The starting design is an antibody Fv that sits against a strand and neighboring helices of its target, a cytotoxic translational repressor from a Hyphomicrobiales toxin-antitoxin system. Structures and outcomes here are computed rather than measured, so read every binding effect as a prediction.

Target sequence: MSVELSLTSTFEKSIKKLPPDRQKGVKSKLSLFLQNPKTNSLRYRVLEPFDDIFIINGKGGDRIILKRISDKEYEVLDVGPHDNVYRRWNRRSLAPA

Starting design: VH: EVQLVQSGAEVKKPGASVKVSCKASGYTFTSVPIHWVRQAPGQGLEWMGRIYIWLGLPNYAQKFQGRVTMTRDTSISTAYMELSRLRSDDTAVYYCARRRMSYWGQGTLVTVSS VL: QSVLTQPPSVSEAPRQRVTISCSGSSSNTGYDDVHWYQQLPGKAPKLLIYYNNKRSAGVSDRFSGSKSGTSASLAISGLQSEDEADYYCAAWDKKIEENVFGGGTKLTVL

Structure prediction before any mutation:
Amino acid sequence: MSVELSLTSTFEKSIKKLPPDRQKGVKSKLSLFLQNPKTNSLRYRVLEPFDDIFIINGKGGDRIILKRISDKEYEVLDVGPHDNVYRRWNRRSLAPA
Amino acid sequence: EVQLVQSGAEVKKPGASVKVSCKASGYTFTSVPIHWVRQAPGQGLEWMGRIYIWLGLPNYAQKFQGRVTMTRDTSISTAYMELSRLRSDDTAVYYCARRRMSYWGQGTLVTVSS
Amino acid sequence: QSVLTQPPSVSEAPRQRVTISCSGSSSNTGYDDVHWYQQLPGKAPKLLIYYNNKRSAGVSDRFSGSKSGTSASLAISGLQSEDEADYYCAAWDKKIEENVFGGGTKLTVL
């Protein structure tokens, strides 16, 4: 399955906060995602309770958050350490207006 | 407004190389891929490849594999396409286009003749 | 030649409706979404329709797209002389891992 990616401003700000070796790891994981989103090492999975937000693993404890725009297109929304990413995204999930 | 401004027309001899530039403005250059498409005189559109800017990761059409190189310089928001070992049937207008080919540059005529 | 098949030309009278077909295979139009481009004489192409049926910003609702199986269609209603252009369909092909174009269709408004 081929996919296309775009990066959000939130992702670009978050990636700059990571050390260079972890940034390189994120580049490697996104390259694998472009080849096959369901490559086992990515651990591609939905972020409950969303139906269009997904997580893949970065290097170490990092997580990469993606929004599925279509079967063939994703936005990379965010990246960071597991607890920080889940806290940011669970807050958005749990606080509808 | 989104703009893609390309370098000027070039005349080349067979066997030479050409490098076309595409300067982007009006959006975050690193966030979306740039595509390269060419059109020979009187002919249709031909996809050459794309580059994911932040990743620096190109994907080339098989026809151009080994002759094309797509790069970028994020400090000046500019993408590049270089085509080597030119031959007469490489004469075409070369376009850069943003994601989904939604915005196109003005085109760069490359003429290859003896 | 082109991977996607389009008629070389179509023509129709002003204010009428025309359709332009795009035929592919299971590895391209049968697998992925179809996009449509308009190229006015001497101009760069312009995105009209993306993801089969979504109009690009600023595109008139006279333009519509559809897809069924491996075939896609661009429809233009209320034809105007300014619609005279070449029209290209495009899709990703998963087998060769490339974007592929149709050969283009020249629309004449008689």

Numbering runs sequentially along each chain. Binder residues are marked heavy or light; unmarked residues belong to the target.

Heavy S31 pairs backbone to backbone with L7 on the strand, while heavy P33, H35 and R50 surround E4. In CDR-H2, heavy Y52 and W54 cover a greasy patch formed by L5, L7, F11, I15 and L34, with heavy L55 and L57 resting on helix residues K27 and S31. Heavy R99 and R100 form salt bridges with E73, and the light chain reaches S2, K72 and E73.

The first variant changes T to S at position 28 of the heavy chain and is predicted to strengthen binding. The threonine only grazes helix residue E12, whereas the serine hydrogen-bonds to it, perhaps because the hydroxyl turns more freely without a methyl beside it. Heavy W54 also gains contact with V26, and light W92 with M1. This becomes the running best.

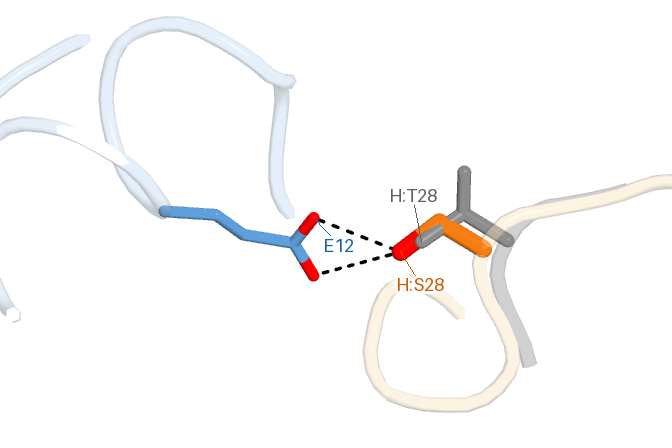
Heavy T to S at position 28 beside E12, with the old side chain gray, the new one orange and target residues blue. In every panel, a dashed line is a polar contact in that particular model; the text counts only contacts that most of the models share.

Next come L to S at heavy position 55 and Y to R at light position 51. This variant underperforms badly in silico, and no reliable pose emerges. Heavy L55 had leaned on K27, and light Y51 had hydrogen-bonded to E73. Serine offers little surface for packing on a helix, but either edit could be responsible. Both are dropped.

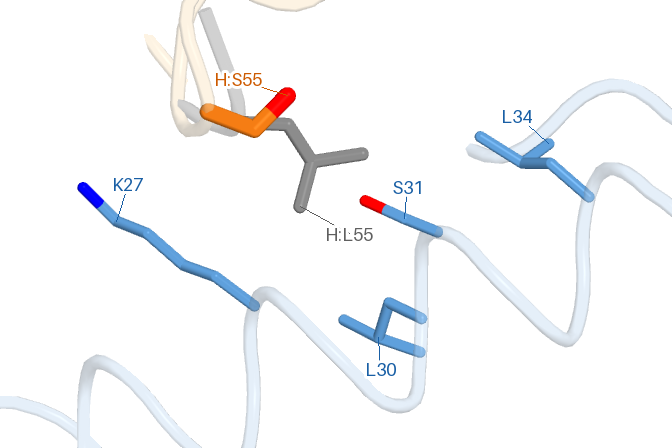
Heavy L to S at position 55, laid onto the earlier design's pose, with K27, L30, S31 and L34.

Changing S back to T at heavy position 28, with Y to I at light position 31 and E to D at light position 98, is predicted to be harmless. The hydrogen bond from heavy 28 to E12 fades, light 31 leaves K72, and light 98 stays clear of the target. Heavy R72 also ceases to crowd the similarly charged K27, which may offset the losses. With no net gain, the running best stands.

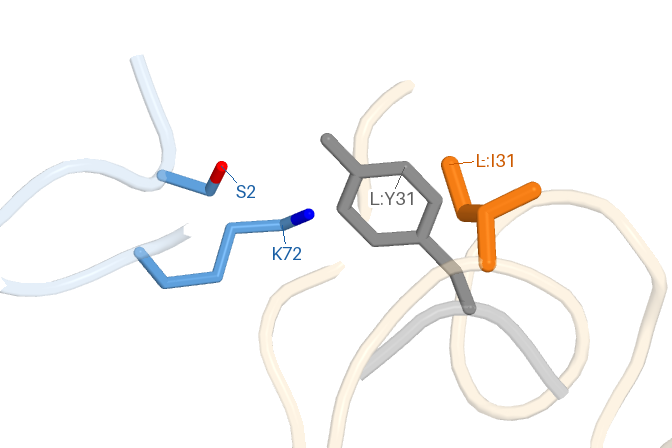
Light Y to I at position 31, with S2 and K72.

The next variant makes three heavy-chain edits: Y to W at position 52, L to T at position 55 and L to P at position 57. Together they are predicted to be very harmful, leaving no trustworthy pose. Heavy Y52 had fitted against E4, L5 and L34 while bonding to the V3 backbone, and the leucines had lain on K27 and S31. A larger ring may not fit, and proline may distort the loop, but these effects cannot be separated. None is kept.

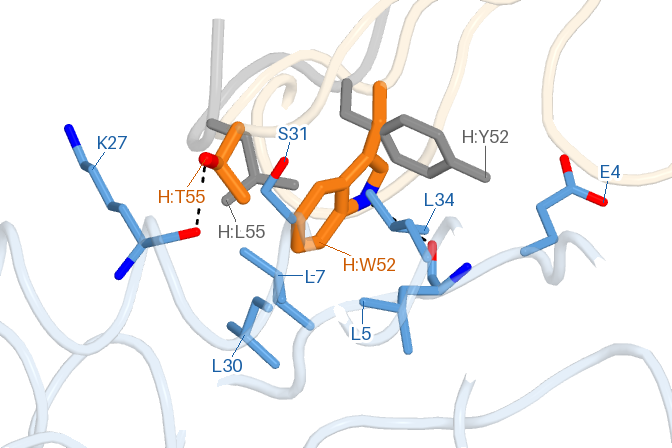
Heavy Y to W at position 52 and L to T at position 55, with E4, L5, L7, K27, L30, S31 and L34.

On its own, W to F at light position 92 leaves predicted binding about the same. The smaller ring keeps its contact with S2 and gives up M1, suggesting that this extra reach toward the target's N-terminus is worth little. The running best retains tryptophan.

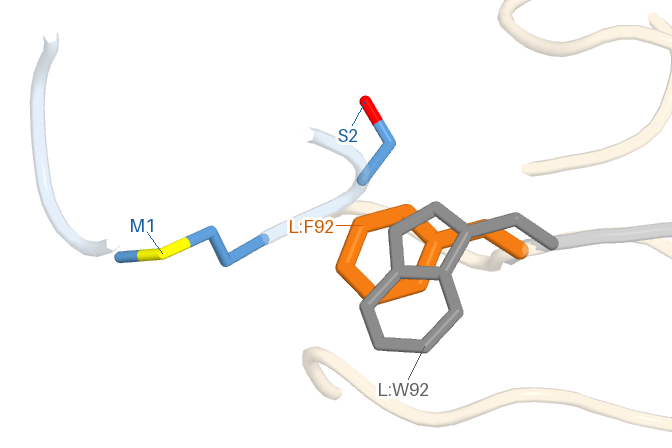
Light W to F at position 92, with M1 and S2.

Pairing S to K at heavy position 28 with D to N at light position 32 is predicted to weaken binding. The lysine makes a salt bridge with E12 but also approaches the positive K16. Light N32 rests on K72 as the aspartate did. Elsewhere, new hydrogen bonds form to E12 and S2, but heavy S31 stops packing on L7 and heavy W54 loses V26. An added salt bridge need not pay when its surroundings suffer. The pair is discarded.

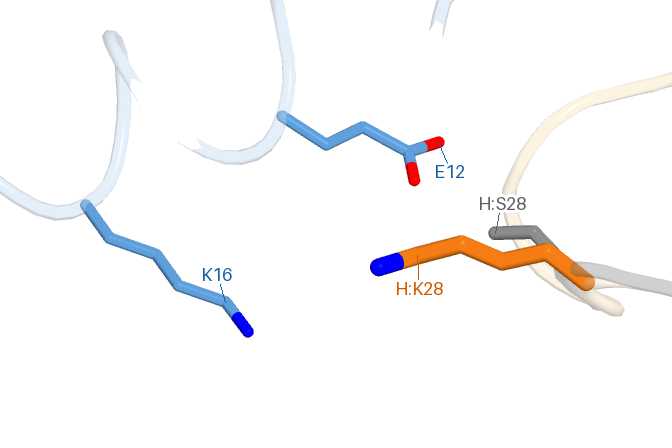
Heavy S to K at position 28, with E12 and K16.

Another variant combines W to L at heavy position 54, Y to D at light position 31 and D to A at light position 32, and it underperforms in silico. Leucine still meets L7 and K27 but misses F11, I15 and V26, which the tryptophan had covered. Light D31 gains a salt bridge with K72, while light A32 loses touch with it. Thinner coverage of the hydrophobic patch is a likely cause, though not an isolated one. The running best is unchanged.

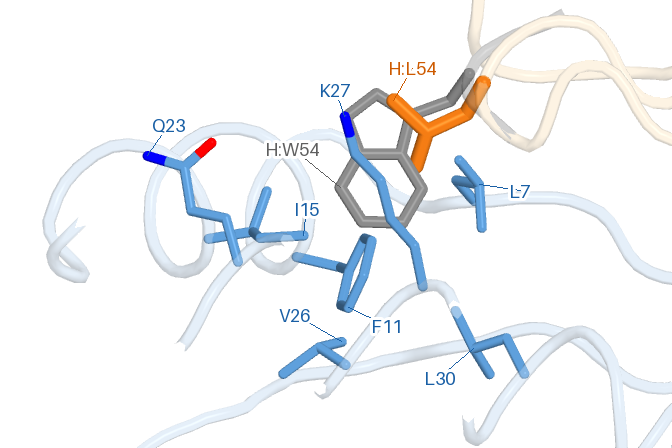
Heavy W to L at position 54, with L7, F11, I15, V26, K27 and L30.

The single edit W to D at heavy position 54 is predicted to weaken binding sharply, and the complex no longer settles into a dependable pose. Here the position itself is tested. A broad ring spanning L7, F11, I15, V26 and K27 gives way to a short, charged group, which is probably costly to strip of water among those greasy side chains. Tryptophan stays.

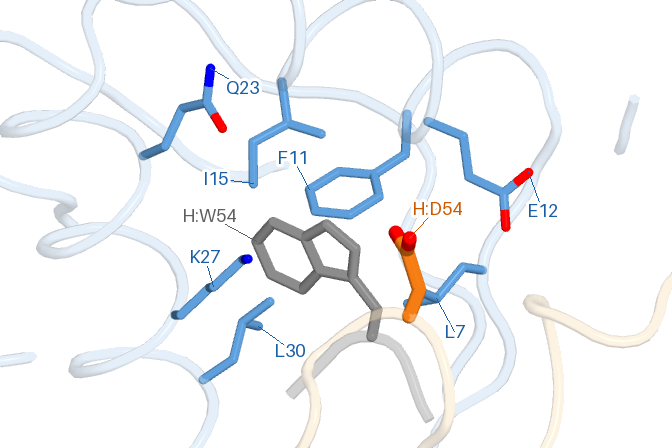
Heavy W to D at position 54, with L7, F11, E12, I15, K27 and L30.

Changing R to Q at heavy position 99 is predicted to be harmless. The arginine had packed on S6 and formed a salt bridge with E73; glutamine merely brushes both. Heavy R100 also pairs with E73, which may explain the tolerance. The edit is not carried forward.

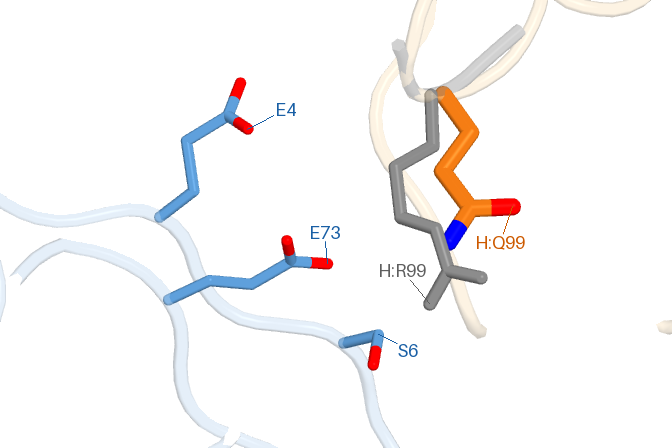
Heavy R to Q at position 99, with E4, S6 and E73.

With R to S at position 50, L to Y at position 55 and L to K at position 57, all in the heavy chain, the design underperforms by a wide margin in silico. Its placement is too uncertain to read new contacts. The edits remove the salt bridge from heavy R50 to E4 and replace both leucines lying on the helix, so blame cannot be assigned. All are left behind.

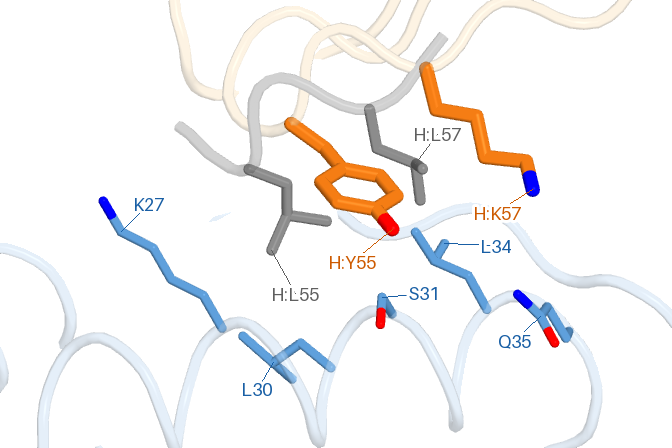
Heavy L to Y at position 55 and L to K at position 57, with K27, L30, S31, L34 and Q35.

The next edits are S to T at heavy position 28, W to I at heavy position 54 and I to T at light position 96. The combination is predicted to be severely harmful and yields no credible pose. Threonine at heavy 28 was tolerated before, and light I96 had no lasting target contact. Suspicion therefore falls on heavy I54, whose short, branched side chain probably cannot span the patch as a ring does. The running best holds.

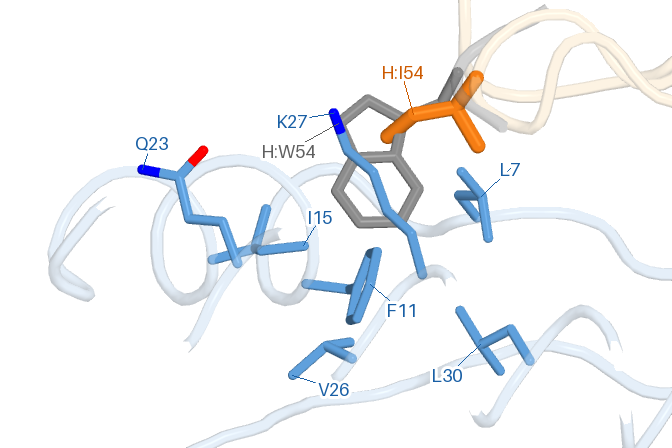
Heavy W to I at position 54, with L7, F11, I15, V26, K27 and L30.

Combining Y to F at heavy position 52 with Y to H at light position 51 is predicted to be helpful. Without the hydroxyl, heavy F52 gives up the bond to V3 and the contact with E4, and lies against L5, L7 and L34, a natural setting for a nonpolar ring. Light H51 lets go of E73. Heavy R50 now packs on E4, heavy L55 reaches S31 and heavy R99 pairs with E75, although heavy T30 loses its bond to E12 and heavy W54 loses V26 and its backbone bond to K27. Better hydrophobic matching may explain the gain, but neither edit is tested alone. Both enter the running best.

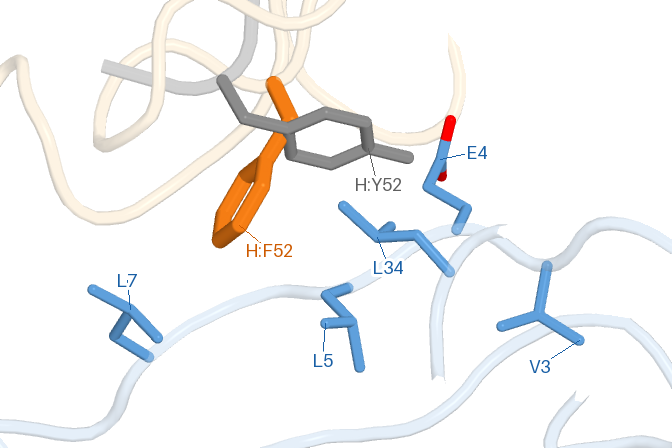
Heavy Y to F at position 52, with V3, E4, L5, L7 and L34.

Two light-chain edits, K to S at position 95 and E to A at position 98, make no appreciable predicted difference. Neither position holds the target before or after, which fits the result, and a new touch between heavy N59 and M1 brings no evident benefit. They are not retained.

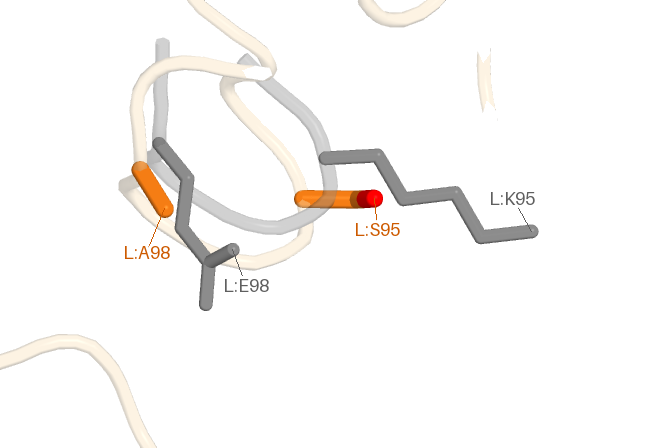
Light K to S at position 95 and E to A at position 98, with no target residue close enough to draw.

In the heavy chain, S to G at position 28, P to I at position 33 and R to S at position 50 are together predicted to weaken binding greatly. No convincing pose remains. Glycine removes the hydroxyl that bonded to E12, and the other edits replace side chains that held E4. Both variants carrying heavy S50 fare very poorly, hinting that the arginine matters, though each has other edits. The running best stays.

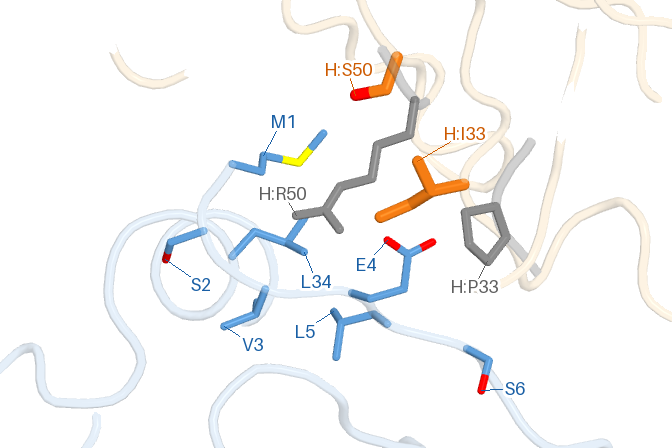
Heavy P to I at position 33 and R to S at position 50, with M1, S2, V3, E4, L5, S6 and L34.

A variant with T to E at position 30, W to Y at position 54 and S to D at position 102, all in the heavy chain, outperforms the running best in silico. Heavy Y54 keeps an aromatic face on L7, F11 and K27 while giving up I15 and L30. Heavy E30 only skims L7, heavy D102 makes no stable contact, and heavy N59 picks up M1. The contacts do not explain the gain, though they suggest that tyrosine is ring enough for this patch. All three edits are kept.

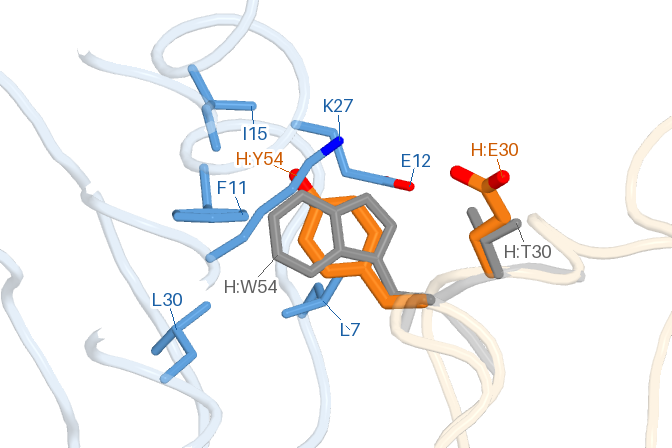
Heavy W to Y at position 54 and T to E at position 30, with L7, F11, E12, I15, K27 and L30.

That variant is the overall best, carrying heavy S28, E30, F52, Y54 and D102 and light H51. It far outperforms the starting design in silico, and its interface is modeled with confidence.

Final design: VH: EVQLVQSGAEVKKPGASVKVSCKASGYSFESVPIHWVRQAPGQGLEWMGRIFIYLGLPNYAQKFQGRVTMTRDTSISTAYMELSRLRSDDTAVYYCARRRMDYWGQGTLVTVSS VL: QSVLTQPPSVSEAPRQRVTISCSGSSSNTGYDDVHWYQQLPGKAPKLLIYHNNKRSAGVSDRFSGSKSGTSASLAISGLQSEDEADYYCAAWDKKIEENVFGGGTKLTVL

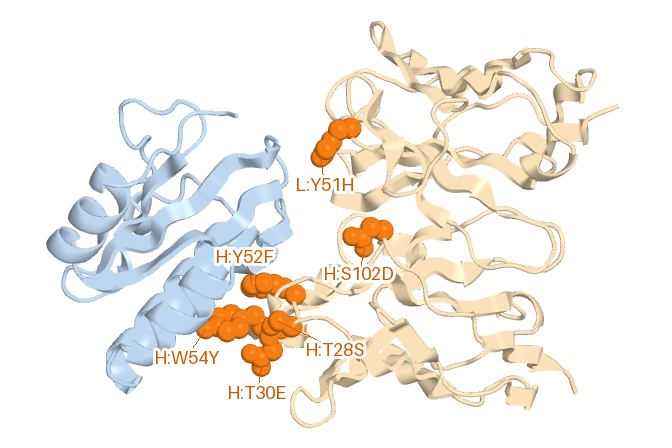
The whole final complex, with the target pale blue, the binder pale orange and side chains that differ from the start as orange spheres.

The predictions favor a binder that covers the target's hydrophobic patch with rings: phenylalanine at heavy 52 against L5, L7 and L34, and tyrosine or tryptophan at heavy 54 against L7, F11 and K27. Beside them, they favor keeping the leucines at heavy 55 and 57 on the helix, the backbone pairing of heavy S31 with L7, and heavy P33, H35 and R50 around E4, though none of these is tested alone. A small hydroxyl at heavy 28 suits E12. Heavy R99 and R100 complement E73 and E75, but heavy 99 also accepts glutamine, and the light-chain rim tolerates several changes. The things to avoid are an acidic or aliphatic residue at heavy 54, multiple replacements among heavy 50, 55 and 57, and salt bridges gained at the expense of hydrophobic packing.